# Design review of a nanobody against CyaY

Target, the iron donor protein CyaY from Alphaproteobacteria: MDNFKEIANKTLNAIFDMIEKNYAHLDVDFEQENLRIEKDDKVFILSVHNPSLQIWLSSPLSGAHHFEFVSDKNNWTGTRDRKLQLTEMLKNELDSLK

Starting nanobody (VHH): QVQLVESGGGLVQPGGSLRLSCVASGFTISGNSGTAVGWFRQAPGKEREGLSLIYLDPGGSTSYSDSVKGRFTISRDNAKNTVYLQMNSLKPEDTAVYYCVAEELGRRGIKTYWGQGTQVTVSS

Structure prediction before any mutation:
């Protein structure tokens, strides 16, 4: 996918903005293809993995997830669970942290 | 300290097979979510090319580059803390140094650990 890096970085930037707007109580930092979301000792990491054309998520609640972009849906789906969508899953987990 | 040690390289004729091994120490390949182990190669004068990854979560999914899909198979033996690359139908274009690589998603992004490399030469 020729535009993978651009699409992945736009996705992480949109998630960063969404968290700043809707989850002001969480610490969030986006730097060089890495998005870190933190509350107390719980840390979520999202990172662009160029060799596999994926976004990788490490969740302190649910563990490792790997997402690939589905261009006809303009969405990132889980490689192990195609029903899993990146932003929806992340919002659900962040909502549980309050 | 993470260490990756490759073995199994050598000289083979076109159409032949080799099996590369990568023994890991400093982490356990079973149950290590967020980590992948795999193989890269670098031919003289070329950039490094990612070949295959196996994810260390319980699902254990794999990925392959188009250049090796169908010919190479990645697998693991958790008891031996070892990842394998079975290379079949080898071509002269597969001549390269093959590196075992571990990639983990840490607090500052993806961190990559490299083995020393093992030479594979495909020539008649």
């Amino acid at each position: 996918m020729d535009n993978f890096k651009e699409i992945a970085n736009k996705t992480l930037n949109a998630i960063f903005d969404m968290i700043e707007k809707n989850y002001a109580h969480l610490d969030v930092d986006f730097e060089q293809e890495n998005l870190r979301i933190e509350k107390d000792d719980k840390v979520f990491i999202l990172s662009v993995h160029n060799p596999s054309l994926q976004i990788w998520l490490s969740s302190p609640l649910s563990g490792a997830h790997h997402f690939e972009f589905v261009s006809d849906k303009n969405n990132w789906t889980g490689t192990r669970d195609r029903k899993l969508q990146l932003t929806e899953m992340l919002k659900n987990e962040l909502d549980s942290l309050k | 300290q993470v260490q990756l040690v490759e073995s199994g390289g050598g000289l083979v004729q076109p159409g032949g097979s080799l099996r590369l091994s990568c023994v890991a120490s400093g982490f356990t390949i079973s149950g290590n979510s967020g980590t992948a182990v795999g193989w890269f190669r670098q031919a003289p004068g070329k950039e490094r090319e990612g070949l295959s990854l196996i994810y260390l979560d319980p699902g254990g999914s794999t990925s392959y580059s188009d250049s090796v899909k169908g010919r190479f198979t990645i697998s693991r033996d958790n008891a031996k803390n070892t990842v394998y690359l079975q290379m079949n139908s080898l071509k002269p274009e597969d001549t390269a140094v093959y590196y075992c690589v571990a990639e983990e998603l840490g607090r500052r992004g993806i961190k990559t650990y490299w083995g020393q490399g093992t030479q594979v030469t495909v020539s008649s």

The site lay mostly on CyaY's strands, taking in Ile45, Ser47, His49, Gln54, Trp56 and His66, along with Pro51 and Ser52 in a helix and Arg80 in a loop. The nanobody's CDR3 covered Ile45, His49 and Trp56, while CDR2 reached Gln54, His66 and Arg80. Binder Ala36 in CDR1 also rested on Trp56, and framework Phe40 met target Pro51.

All structures here were computed, and every binding outcome is a prediction drawn from them, not a measurement. Residues are numbered sequentially along each chain, without an antibody scheme. Each step was compared with the reference, the best design up to that point.

## Around target His49 and Ser52

Step 1 made E103D in CDR3, and this variant's interface was predicted to bind far better. Like the glutamate, Asp103 hydrogen-bonded to target His49 and lay against His49 and Trp56. Elsewhere, binder Leu53 gained contact with target Ser52. An acid shorter by one methylene may have let the binder sit closer while keeping its hydrogen bond. The variant became the reference.

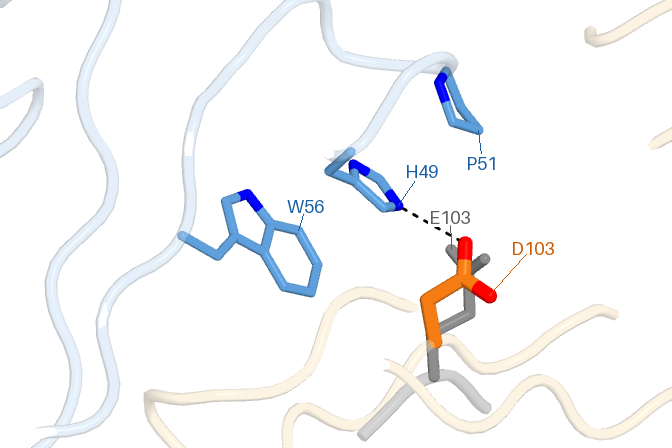
E103D beside target His49, Pro51 and Trp56, with the old side chain gray, the new one orange and target residues blue. Throughout, dashed lines are the polar contacts of just the one model drawn; the description keeps to bonds found in a majority of the models.

In step 2, with L53T in CDR2, predicted affinity fell sharply. Leu53 had rested against target Pro51 and Ser52, whereas the variant could not be placed reliably on CyaY. Threonine, shorter and more polar, probably could not cover the proline ring as leucine did. Leu53 stayed.

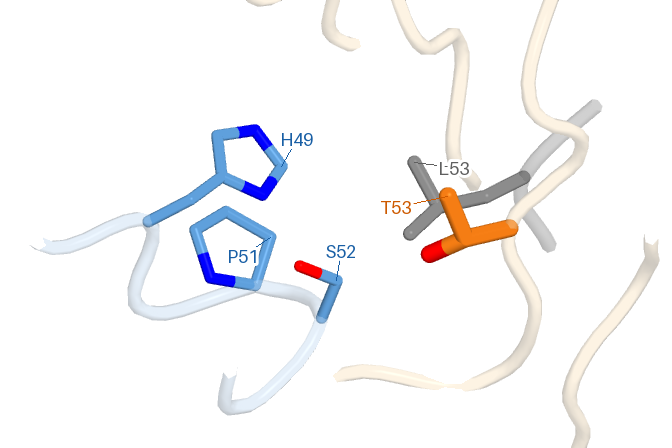
L53T beside target His49, Pro51 and Ser52.

## Target Arg80 and the strands under CDR3

Predicted affinity following D57R in CDR2, step 3, turned out far lower. Asp57 had lain against target Arg80 and formed a salt bridge with it, and the variant had no dependable binding pose. Reversing the charge likely turned attraction into repulsion, and the mutation was dropped.

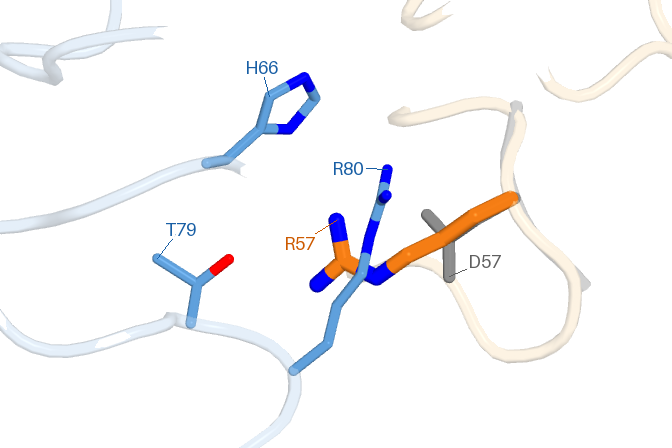
D57R laid onto the reference pose, with target His66, Thr79 and Arg80.

Incorporating D57W in CDR2 with R107F and G109T in CDR3, step 4, was predicted to reduce affinity greatly. In the reference, Asp57 paired with target Arg80, Arg107 contacted target Val43 and made a backbone hydrogen bond to Arg36, and Gly109 grazed target Asn34, Ile45 and Ser47. No trustworthy complex emerged for the variant, which was set aside. Loss of the salt bridge or crowding by the new side chains could have been responsible.

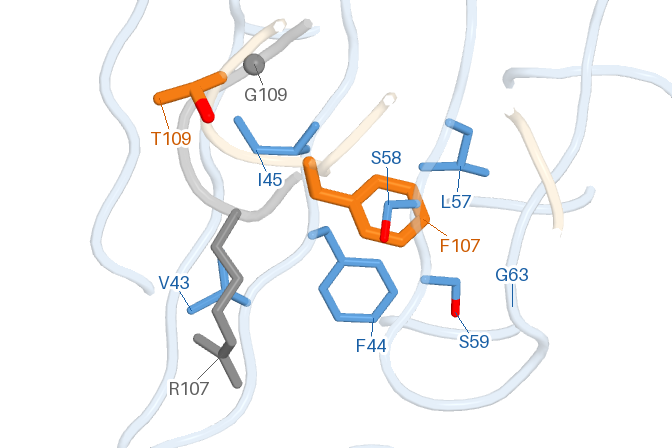
R107F and G109T laid onto the reference pose, near target Val43, Ile45, Leu57 and Ser58.

Had the binder taken on step 5's CDR3 mutation, L105S, the expected result would have been a large loss of binding. Leu105 sat among target Ile45, Trp56, Leu57 and Ser58; with serine, the binder's placement became uncertain. A small hydroxyl side chain presumably left this largely hydrophobic patch unfilled. Leucine was kept.

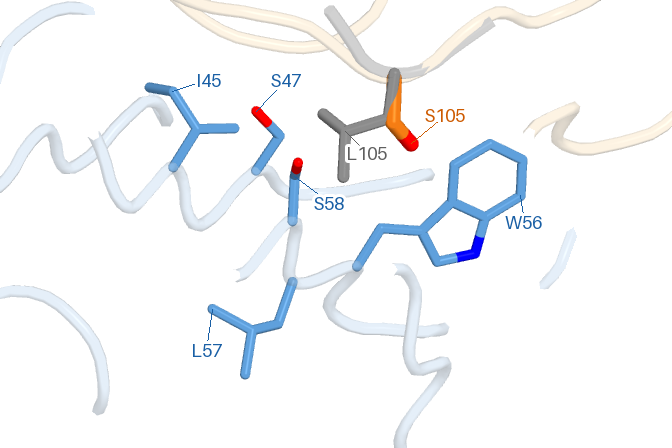
L105S laid onto the reference pose, with target Ile45, Ser47, Trp56, Leu57 and Ser58.

## The flanks at target His66 and Arg36

Step 6 combined S33P, Y55G and R108Y, one in each CDR, and the interface was predicted to bind worse. Proline, which has no amide hydrogen, lost Ser33's backbone hydrogen bond to target Arg80. Gly55 gave up the tyrosine's hydrogen bond to target Gln54 and its contact with His66. Tyr108 leaned on target Arg36 where arginine had brought a like charge, but any benefit was apparently outweighed. The reference stood.

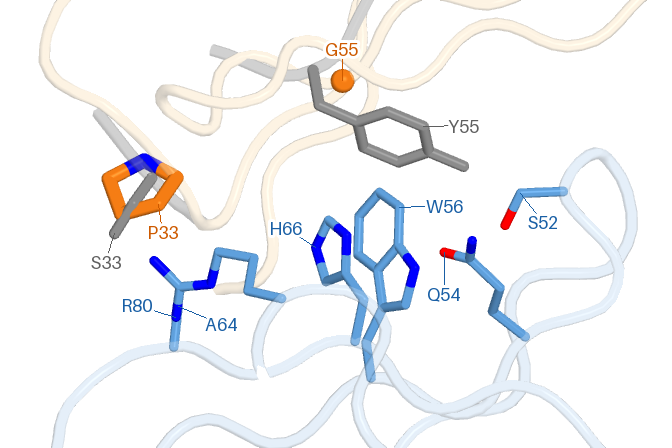
S33P and Y55G with target Gln54, Trp56, His66 and Arg80.

With S33P in CDR1 plus G106R and R107D in CDR3, step 7, modelled affinity fell steeply. Pro33 again lost the bond to target Arg80, and Arg106 only brushed target Ile45, as glycine had. Asp107 kept the backbone bond to target Arg36 and removed a like-charge pairing, but lost contact with Val43. Binder Tyr55 gained contact with target Trp56. Either lost interaction may have mattered, though neither was isolated, and none of the mutations was kept.

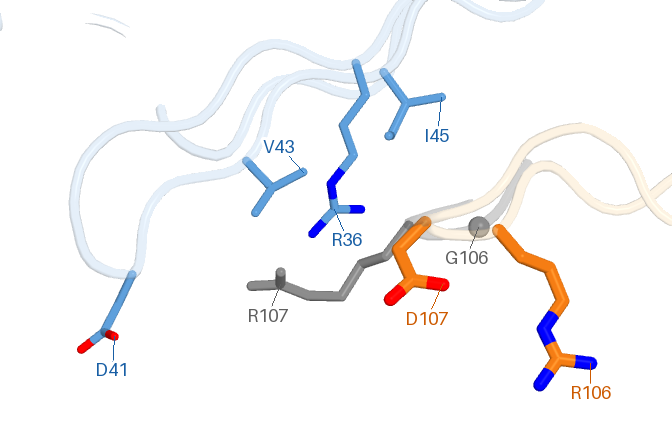
R107D and G106R with target Arg36, Asp41, Val43 and Ile45.

## CDR1 and CDR2 beside target Trp56

Computed affinity following T35S in CDR1, step 8, turned out higher. Thr35 had made no consistent contact, and Ser35 only skimmed target Trp56. Nearby, binder Gly34 gained a backbone hydrogen bond to target His66, while Ser33 lost its own to Arg80. Binder Asp57 and Leu105 also lost packing against target Arg80 and Leu57, respectively. Removing the methyl group may have acted indirectly, by letting CDR1 settle differently. This variant became the reference.

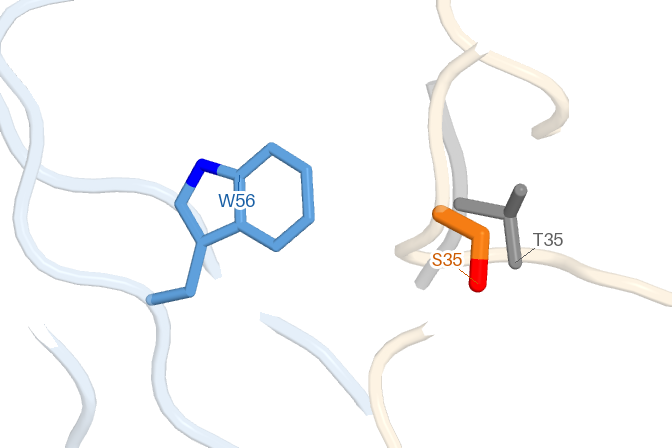
T35S beside target Trp56.

When the binder took on G31N and S35T in CDR1 with Y55F in CDR2, in step 9, the result was a predicted improvement in binding. Position 31 stayed clear of the target, the restored Thr35 grazed target Trp56, and the surrounding contact changes of step 8 were reversed. Phe55 lost the tyrosine's hydrogen bond to target Gln54 but fitted against Ser52, Gln54 and His66. Better seating of the ring is a plausible reason, although Y55F was not tested alone. All three mutations entered the new reference.

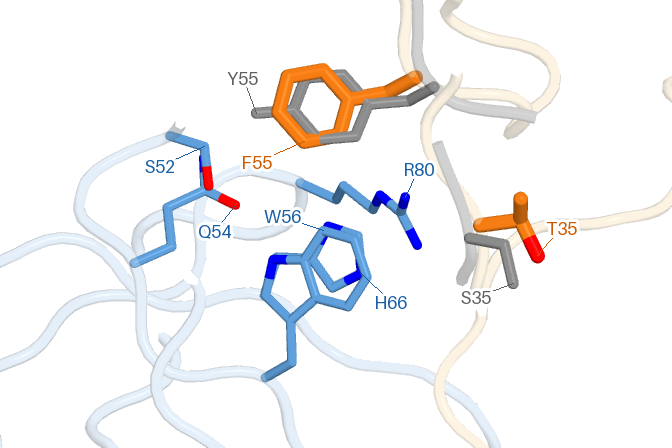
Y55F and S35T with target Ser52, Gln54, Trp56, His66 and Arg80.

## CDR3 over target His49 and Ile45

For the D103T variant of step 10, the interface was predicted to bind far worse. Asp103 had hydrogen-bonded to target His49 and touched Trp56, while the threonine variant found no reliable pose. Since both glutamate and aspartate made that bond, the histidine seemed to favor a carboxylate over a neutral, branched partner. Asp103 remained.

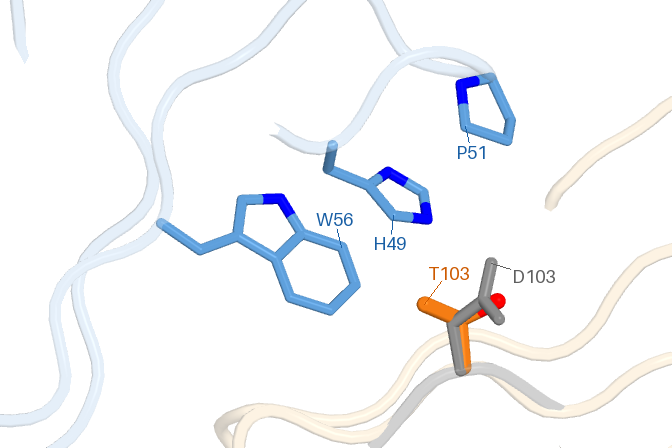
D103T laid onto the reference pose, with target His49, Pro51 and Trp56.

With G106I, step 11, predicted affinity stayed about where it was. Isoleucine, like glycine, made only glancing contact with target Ile45, and binder Phe40 lost contact with target Pro51. The added hydrophobic bulk apparently found little to bury against. The reference did not change.

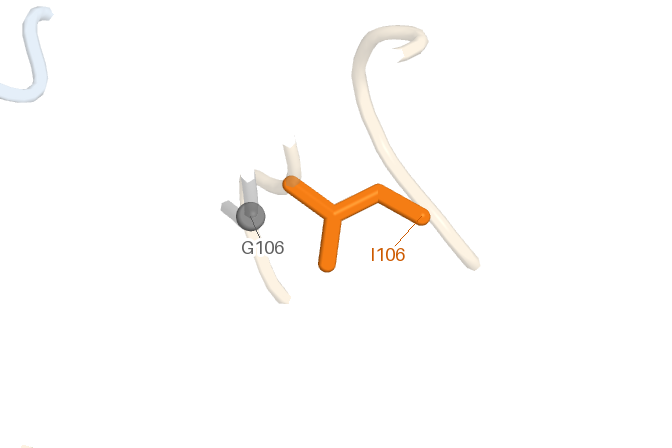
G106I, with no target residue close enough to be drawn.

Modelled affinity following I110E, step 12, turned out far lower. Ile110 had covered target Ser47, His49 and Trp56, and with glutamate the complex could not be modelled with confidence. Burying a charge in place of a hydrocarbon beside the tryptophan was probably too costly. Isoleucine was retained.

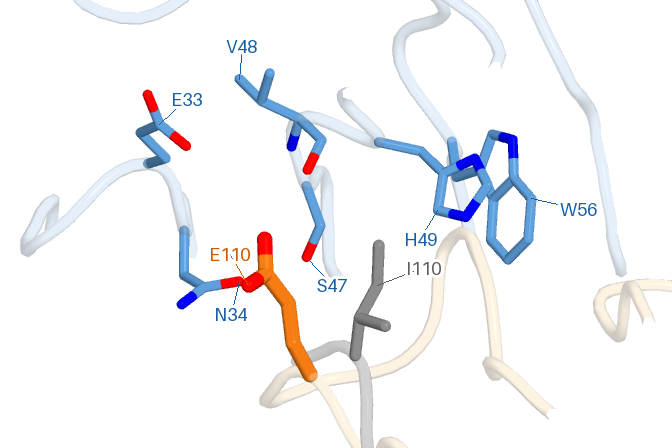
I110E laid onto the reference pose, near target Asn34, Ser47, His49 and Trp56.

## CDR1 and CDR2 facing target Arg80 and His66

Incorporating S33Y and A36V in CDR1 with R108Y in CDR3, step 13, was not predicted to alter affinity appreciably. Tyr33 kept the backbone bond to target Arg80 and added packing there, Val36 rested on target Trp56 as alanine had, and Tyr108 met target Arg36 more fully than arginine had. Binder Phe55, however, lost contact with target Ser52. These changes may have been minor or may have cancelled, and the reference stood.

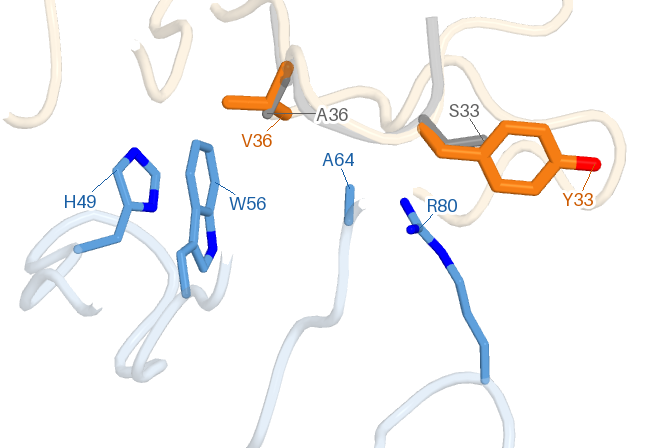
S33Y and A36V with target His49, Trp56, Ala64 and Arg80.

Had the binder adopted S33E, step 14, the expected result would have been essentially no change in binding. Glu33 preserved serine's backbone hydrogen bond to target Arg80 but formed no salt bridge with it. A contact made through the main chain would explain why the added charge mattered little. Ser33 stayed.

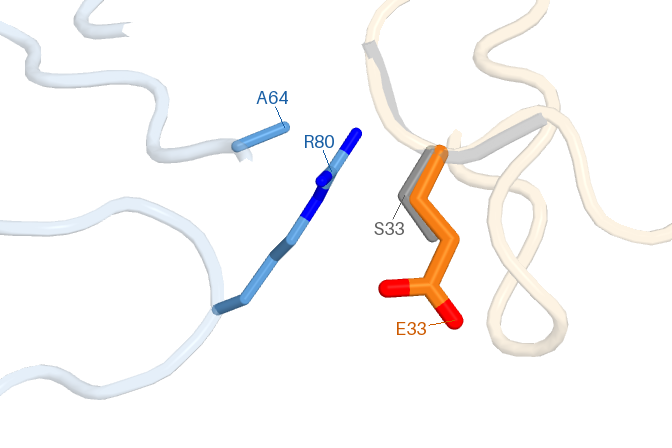
S33E beside target Ala64 and Arg80.

For the F55L variant of step 15, the modelled interface bound far worse. Leucine still reached target His66 but no longer Ser52 or Gln54. Target Arg80 also lost its backbone bond with binder Ser33 and its salt bridge with Asp57, and binder Phe40 left target Pro51, although Leu53 gained target His49. The flat aromatic ring may have braced the neighboring contacts in a way leucine could not. Phe55 was kept.

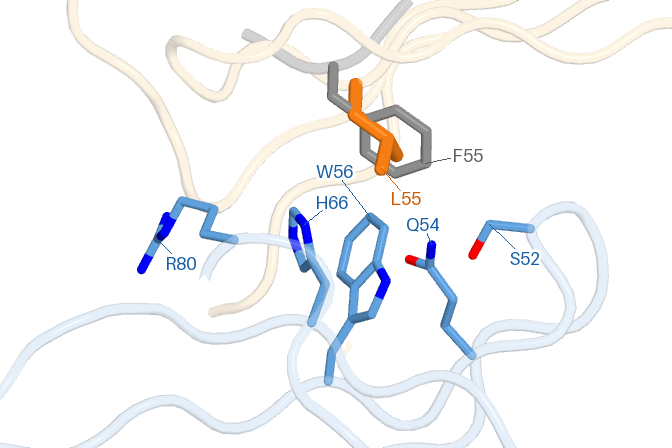
F55L with target Ser52, Gln54, Trp56, His66 and Arg80.

With S33W, D57Q and R108T, spread across the CDRs in step 16, computed affinity fell sharply. Trp33 and Gln57 both lay against target Arg80, but without Ser33's backbone bond or Asp57's salt bridge. Thr108 remained as peripheral as arginine had been, and binder Phe40 lost target Pro51. The result fitted a need for negative charge at position 57, though the accompanying mutations prevented a firm attribution. The variant was dropped.

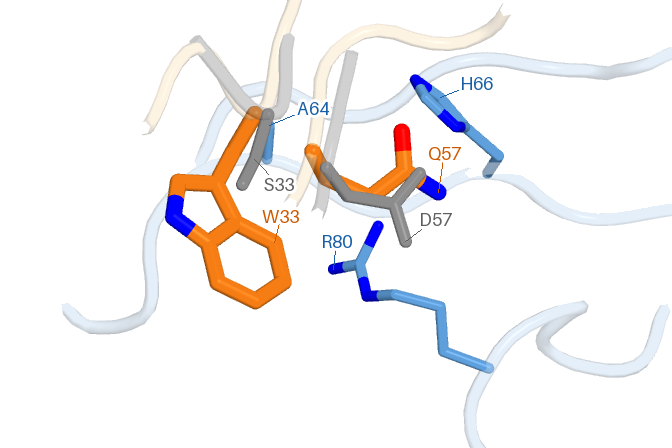
S33W and D57Q with target Ala64, H​is66 and Arg80.

## Nonpolar contacts on the target's strands

Predicted affinity following L105F in CDR3, step 17, turned out far lower. Leucine's contacts with target Ile45, Trp56, Leu57 and Ser58 disappeared, and the binder shifted to a pose in which Phe105 had no stable partner. Together with L105S, this suggested a patch that needed a hydrophobic side chain but could not accommodate a rigid ring. Leu105 stayed.

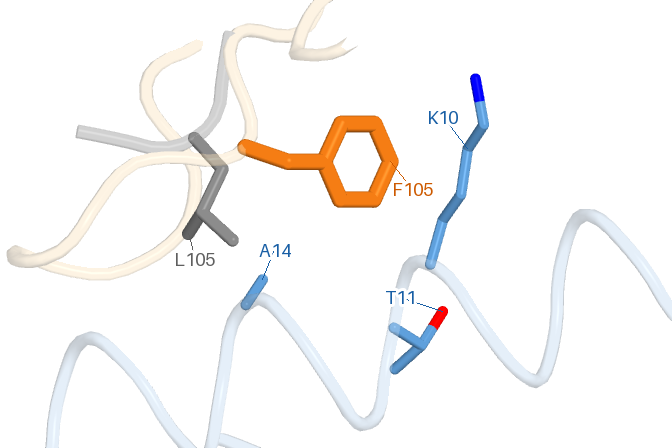
L105F with the old binder laid onto the new pose, near target Lys10, Thr11 and Ala14.

Incorporating T28S and S33E in CDR1 with F55G in CDR2, step 18, was predicted to reduce affinity greatly. Position 28 made no lasting contact in either form. Gly55 lost the ring's contacts with target Ser52, Gln54 and His66, and Glu33 only grazed target Ala64, His66 and Arg80, without serine's backbone bond. Because S33E alone had been neutral, removal of the ring was the likeliest cause, though it was not isolated. The reference was retained.

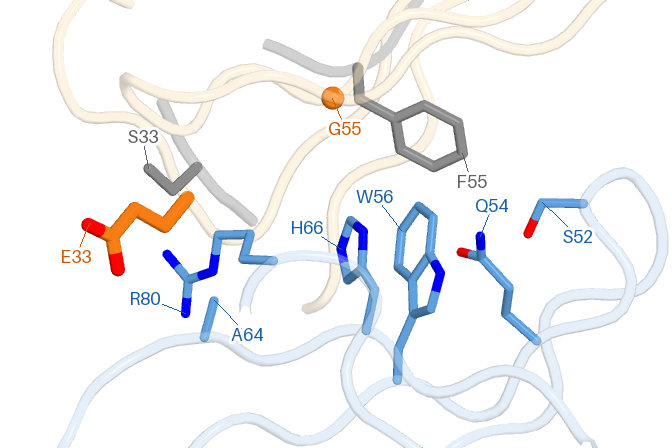
F55G and S33E with target Ser52, Gln54, His66 and Arg80.

## The whole interface

The best design overall came from step 9: QVQLVESGGGLVQPGGSLRLSCVASGFTISNNSGTAVGWFRQAPGKEREGLSLIFLDPGGSTSYSDSVKGRFTISRDNAKNTVYLQMNSLKPEDTAVYYCVADELGRRGIKTYWGQGTQVTVSS

It carried G31N, Y55F and E103D, with position 35 back at threonine. It was predicted to bind far better than the start, through a confidently modelled interface.

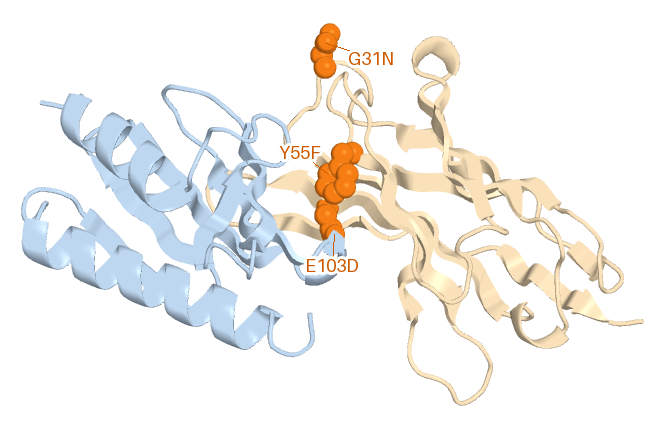
The final complex, with the target pale blue, the binder pale orange and the side chains changed by G31N, Y55F and E103D as orange spheres.

The predictions favored a binder that surrounded target Trp56 and His49 with closely fitted CDR3 side chains: a short acid at 103, leucine at 105 and a nonpolar residue such as isoleucine at 110. In CDR2 they favored leucine at 53 against target Pro51 and Ser52, an aromatic ring at 55 over target Gln54 and His66, and aspartate at 57 to pair with target Arg80. Binder Ala36 and Phe40 added nonpolar contact, while Ser33 and Arg107 bonded through their backbones.

Binder positions 33, 36, 106 and 108 accepted some substitutions without predicted gain, although both variants containing Pro33 fared worse. The changes the predictions most clearly disfavored were small polar residues at 53 or 105, a ring at 105, threonine at 103, an acid at 110, a positive charge at 57 and loss of the ring at 55.